Shaping a minibinder against a DUF1064 protein

A phenylalanine stands among the hydrophobic strand residues of this site, with lysines and an arginine around them. The target is a DUF1064 domain-containing protein from a marine sediment metagenome, and the binder is a 72-residue helical miniprotein. All structures and binding effects here are computed rather than measured, and may be mistaken.

Target: MNGKKKYRNTPTYYNGLRFDSKAEGARAQELDMQKHVGAILFWLPQVTFRLGCAENKYRVDFLVVTKEGVRAEDVKGMETAKFKRDKKLWKAYGPCDLWIVRRQAKGWKMDIVEPSNTGQA

Starting binder: SEEELEEKLAEIVAKAADPDEDPEEVEEEAKELKDADELERLARKLGEAFKDPDNGVAAVKLLQFLVEVLKQ

Predicted starting complex, target first:
Amino acid sequence: MNGKKKYRNTPTYYNGLRFDSKAEGARAQELDMQKHVGAILFWLPQVTFRLGCAENKYRVDFLVVTKEGVRAEDVKGMETAKFKRDKKLWKAYGPCDLWIVRRQAKGWKMDIVEPSNTGQA
Amino acid sequence: SEEELEEKLAEIVAKAADPDEDPEEVEEEAKELKDADELERLARKLGEAFKDPDNGVAAVKLLQFLVEVLKQ
């Protein structure tokens, strides 16, 4: 087997949902585990936000609802110019914290984008 | 009943998507939801019915409000 079996965005399915990558599918499984043990209340897949003006649309991979509030999560494998722009827009206009979640060999690494305008919940 | 709950959830979702509806009135109707299971059902309907980008912010604000209500 050569190493080209995985493309940039290999589709993955979990609970009847289609994810753009295996990392996203694995995160959905992790969030379901967290729901099962009560660490979160529930999550929603693939929610889209207009950030600022009508042309600035950003789809997060998950919206996660907890007893402490609501956060968005985006699973990233690679930093692109588009993503760097989207982070700036989220910081200016996002309605909640955005967790940039990266798969590690063991577990996950999170960097948090806190919007300037959300105030304190 | 399940049918009454489904109708109430559908009405809340429709009003949340309506720009002419007062957000506070939508919040008042949604306060009748009693627990996390009903909140999750509402949130799933919001997510499925409103893949429109305008609805994401409204959905977050409603969910944040309802989480605060459930904490009390």

That phenylalanine is the target's F42. Binder helix 3 covers it with L39, E40 and A43, and E40 also pairs with the target's K35. In the following loop, P53 and D54 meet the target's R50. From helix 4, V57 touches the target's P95, while V60 sits in a patch formed by its F49, L63, V70, P95 and C96. Each mutant is built on the incumbent, the best design so far, and compared with it.

The first mutant combines V26→Y in helix 2 with E48→K in helix 3, and it ranks better. Neither position holds a contact with the target, before or after. Elsewhere, binder R44 gains a hydrogen bond to the backbone of target W43, and binder F50 settles against target L44. The benefit may be indirect and cannot be assigned to either swap. Both are carried forward.

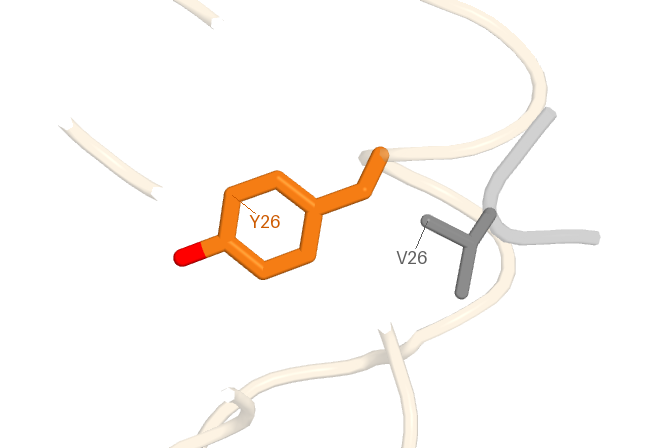
V26→Y, with the old binder overlaid on the new pose, the old side chain gray and the new one orange; target residues, blue in these close-ups, are too distant to appear. Each close-up shows one of several predicted models, with close polar atoms joined by dashes; the text goes by what most predictions agree on, which may be fewer bonds.

With E4→N in helix 1, predicted affinity is essentially unchanged. Neither side chain engages the target, so this charge seems dispensable. The incumbent stays.

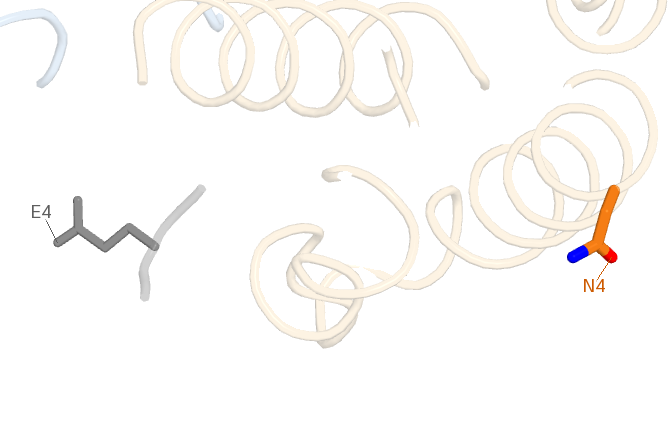
E4→N, overlaid on the new pose, with no target residue in range.

V57→L together with V60→K ranks far worse, and the complex can no longer be modelled with confidence. Burying a lysine in the hydrophobic patch around target F49 would be costly, which makes it the likelier culprit, but the pair does not separate the two swaps.

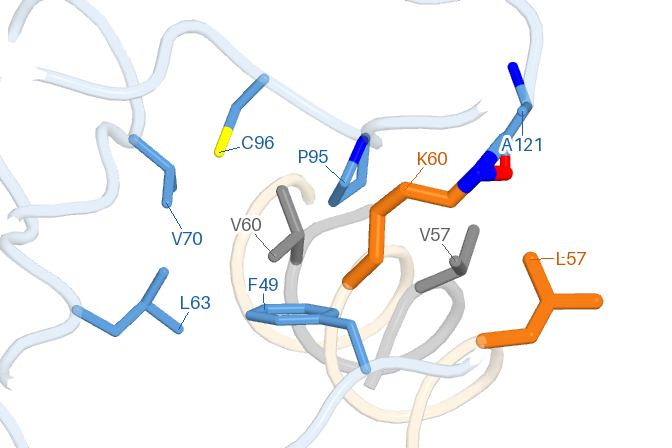
V57→L and V60→K with target F49, L63, V70, P95 and C96.

V57→I alone ranks about the same and is not kept. Isoleucine rests on target P95 as valine does, and binder D54 draws closer against target R50. There seems to be room for an extra carbon but no reward for it.

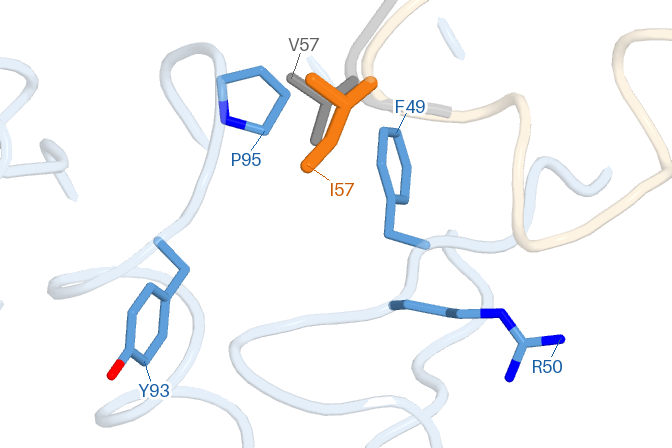
V57→I with target F49, R50, Y93 and P95.

Predicted affinity is lower for L39→I in helix 3. Isoleucine still touches target F42, and binder L63 now joins it there. With the contact preserved, the loss has no evident explanation at the interface.

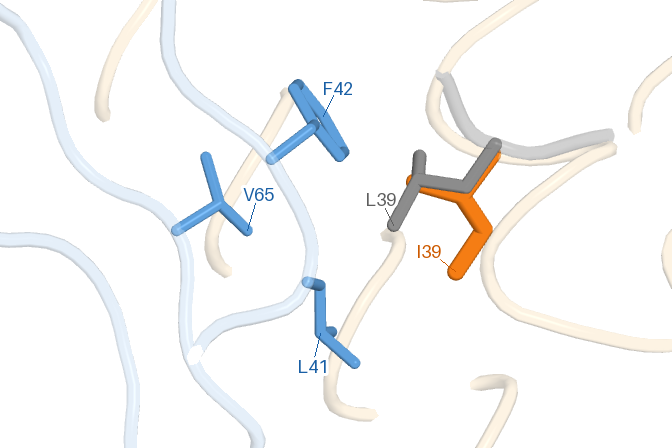
L39→I with target L41, F42 and V65.

F65→E in helix 4 ranks better and becomes the incumbent. Neither residue makes a lasting contact with the target. Trading a ring for an acid might suit the binder's surface, or the basic residues around the site, but the contacts do not settle it.

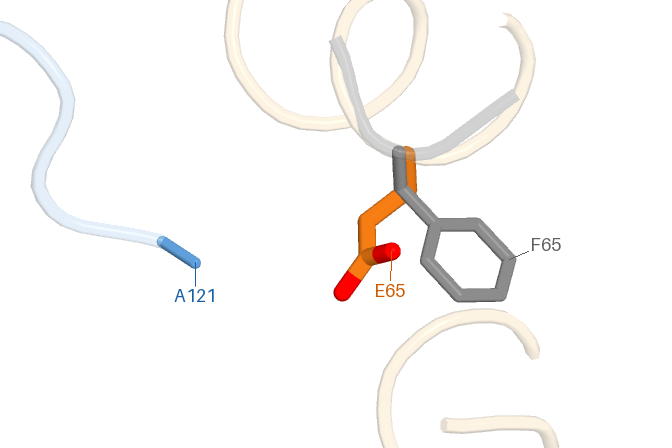
F65→E with target A121.

Lengthening the loop acid, D54→E, lowers predicted affinity. Aspartate forms a salt bridge with target R50, and glutamate keeps it while also pairing with target K57 and lying against T48. Binder G56 gains a backbone hydrogen bond to T48 too. But binder P53 loses its hold on T48 and K57 and its backbone bond to R50. The loop apparently rearranges, and the added salt bridge does not repay the cost.

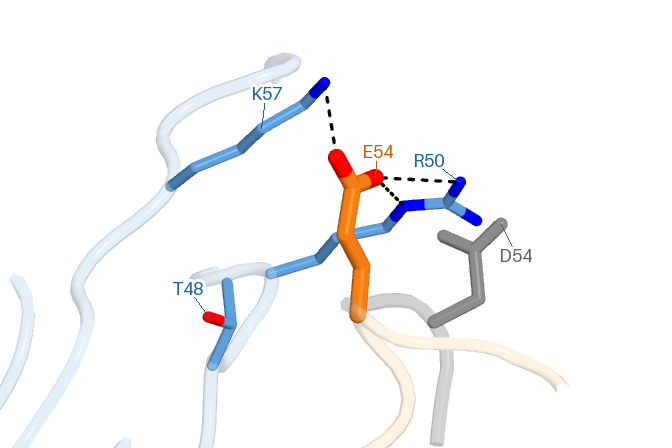
D54→E with target T48, R50 and K57.

The helix 1 pair E4→K and K8→F also ranks worse. Both positions stay clear of the target, yet binder F50 leaves target L44, and P53 lets go of target T48 and R50 as binder D52, D54 and G56 take over there. The effect looks indirect, and neither swap can be singled out.

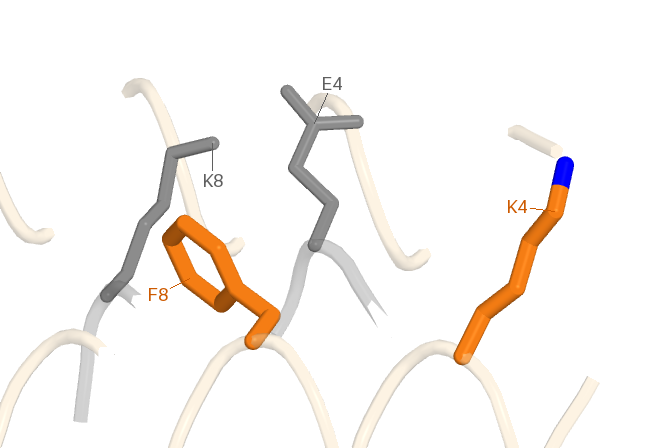
E4→K and K8→F, overlaid on the new pose, with no target residue in range.

For E40→F in helix 3, predicted affinity is lower. Glutamate bridges to target K35 and leans on F42, whereas phenylalanine, which cannot form that ion pair, engages nothing. The binder moves: its L39 and A43 come off F42, and helix 1 arrives, with A10 on F42 and E6 at target L41 and K67.

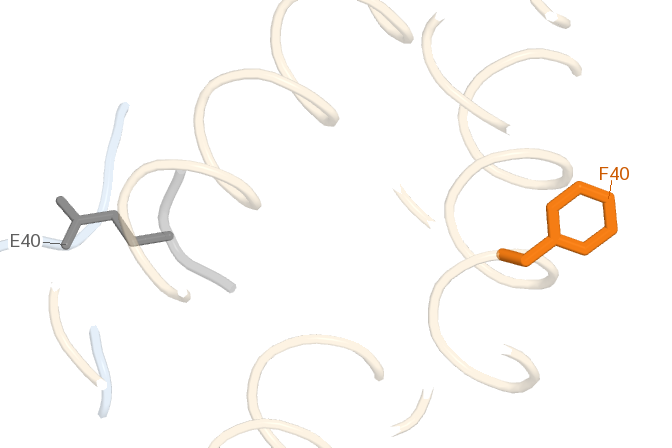
E40→F, overlaid on the new pose, with no target residue in range.

F50→N, also in helix 3, ranks far worse. The ring lies against target L44, and the small polar amide does not replace that contact. Binder P53 again gives way to D54 around target R50. The phenylalanine probably supplies hydrophobic cover and may also steady the nearby loop.

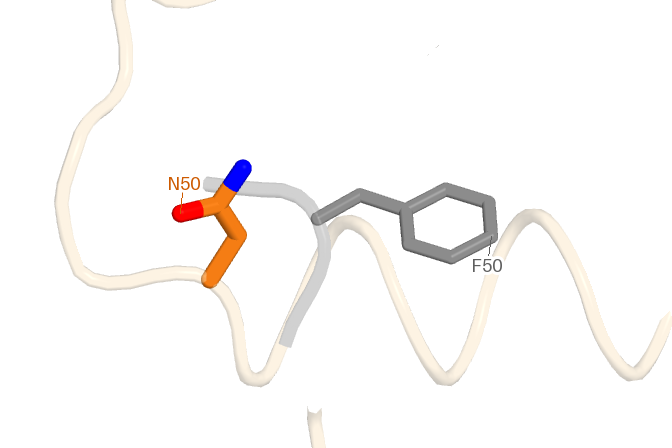
F50→N, overlaid on the new pose, with no target residue in range.

E40→D gives much lower predicted affinity. The charge is retained, but the shorter side chain holds neither target K35 nor F42, and helix 3 slides off F42 as binder V13 moves in. Taken with the phenylalanine result, this suggests that the original pose needs both the charge and the reach of glutamate.

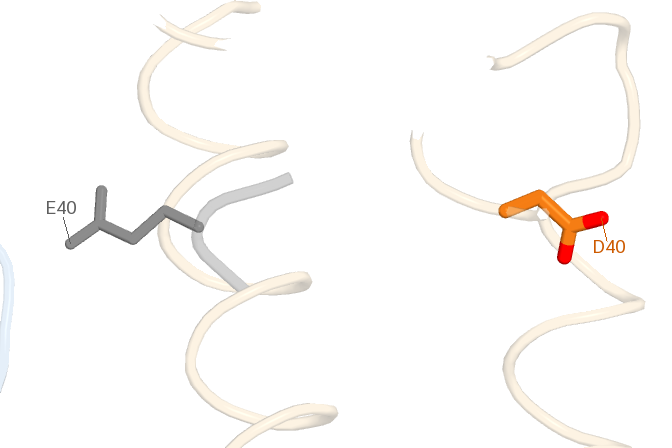
E40→D, overlaid on the new pose, with no target residue in range.

L39→Q ranks far worse as well. Glutamine drops leucine's contact with target F42, and the binder repositions, separating its E40 from target K35 and its A36 from target L41. New contacts from binder D52 and D54 to target R50 evidently do not compensate.

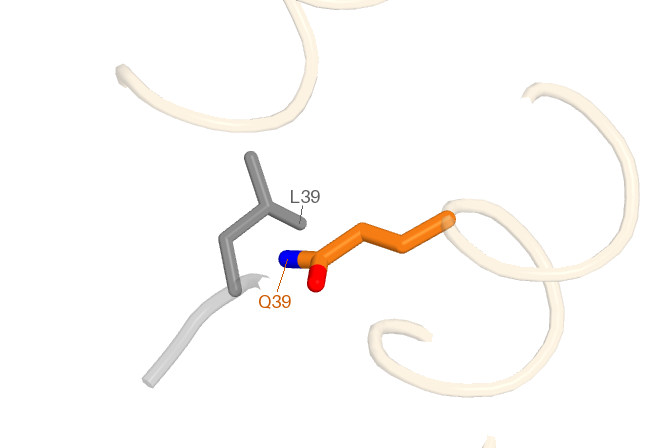
L39→Q, overlaid on the new pose, with no target residue in range.

With L39→G, predicted affinity is higher, and this mutant becomes the incumbent. Glycine also gives up target F42, and binder A36 and E40 lose their partners. In the resulting pose, helix 1 brings E2 and E6 into salt bridges with target K67, and E6 lies against target L41. Since isoleucine and glutamine both rank below leucine, removing the side chain may let helix 1 seat in a way that larger residues hinder. That is tentative, because E40→F brings helix 1 in too without benefit.

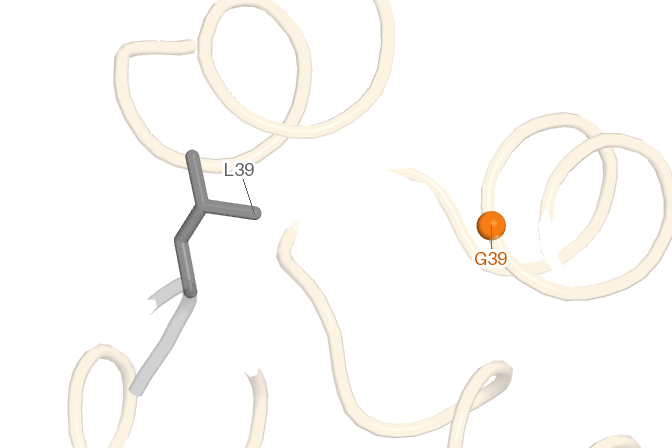
L39→G, overlaid on the new pose, with no target residue in range.

On this new background, E6→W in helix 1 ranks far worse. Tryptophan still touches target L41 and K67, but the salt bridge is gone, as is a backbone hydrogen bond from binder N55 to target T48. This edge of the site appears to value charge over hydrophobic bulk.

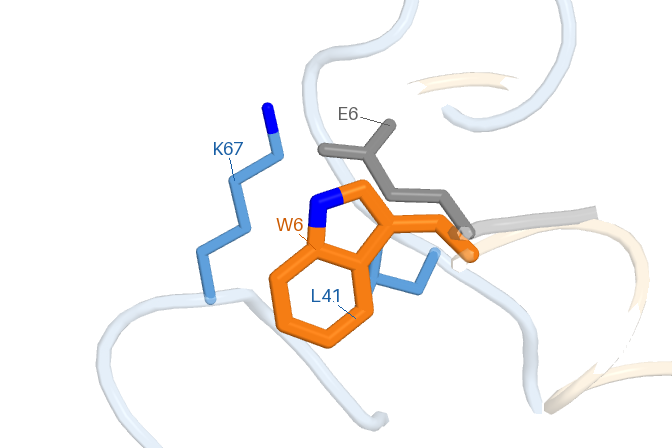
E6→W with target L41 and K67.

Combining D52→Q in the loop with V57→Y in helix 4 leaves predicted affinity much lower. Tyrosine reaches beyond target P95 to F49 and Y93, and hydrogen bonds to the Y93 backbone. Glutamine, however, forfeits the salt bridge to target R50, and binder D54 loses its backbone bond there. The lost charge, the bulkier ring or both could be responsible.

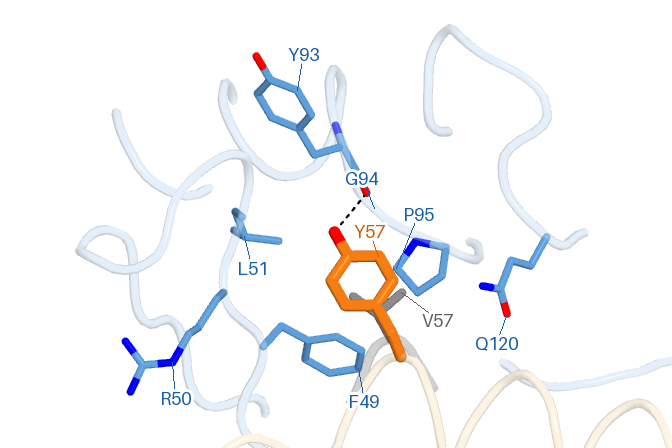
D52→Q and V57→Y with target F49, R50, Y93 and P95.

D54→W ranks far worse. In the incumbent's pose, aspartate nestles among target T48, R50 and K57, pairs with both basic residues and makes a backbone bond to R50. Tryptophan merely leans on R50, and binder N55 loses its bond to T48. Together with the glutamate result in the earlier pose, this points to a compact acid as the best fit.

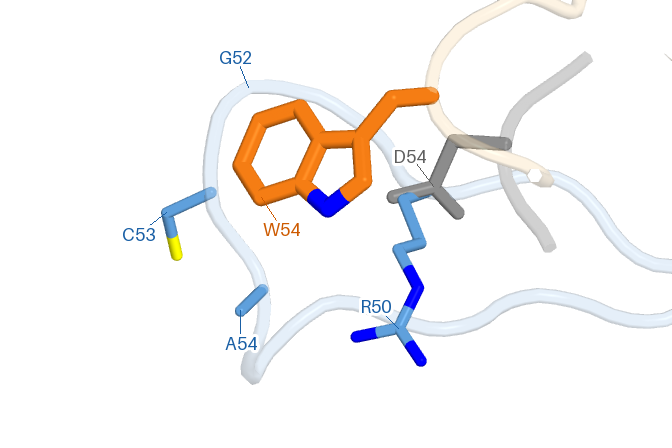
D54→W, overlaid on the new pose, with target R50, G52, C53 and A54.

The best design overall is the L39→G mutant, which also carries V26→Y, E48→K and F65→E. It ranks far better than the start and its interface is confidently predicted, although none of the swapped residues holds a contact with the target.

Final binder: SEEELEEKLAEIVAKAADPDEDPEEYEEEAKELKDADEGERLARKLGKAFKDPDNGVAAVKLLQELVEVLKQ

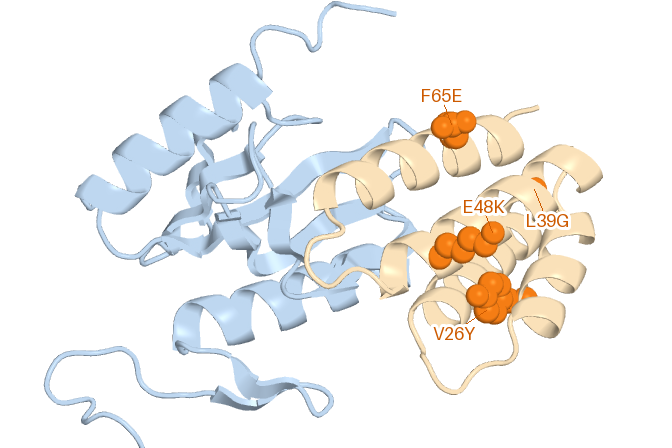
The final complex, with the target pale blue, the binder pale orange and side chains that differ from the start as orange spheres.

The predictions favor a binder with a hydrophobic centre and acids at its edges. Binder L9, A10, V13 and L63 cover target F42, while V13 and F50 cover target L44, where a large nonpolar side chain at binder position 50 seems important. Binder V60 fills the patch around target F49, and valine or isoleucine at position 57 suits target P95. Binder E2 and E6 pair with target K67, D52 with R50, and D54 with both R50 and K57, while the backbone of binder N55 and G56 bonds to target T48.

Glycine is the preferred residue of those tried at binder position 39, apparently for the pose it allows. The models argue against bulky aromatics in place of the acids at binder positions 6 and 54, against a small polar residue at 50 and, less directly, against a charge at 60. Extra contacts are no guarantee of higher predicted affinity, particularly when they come at the expense of the loop's backbone hydrogen bonds.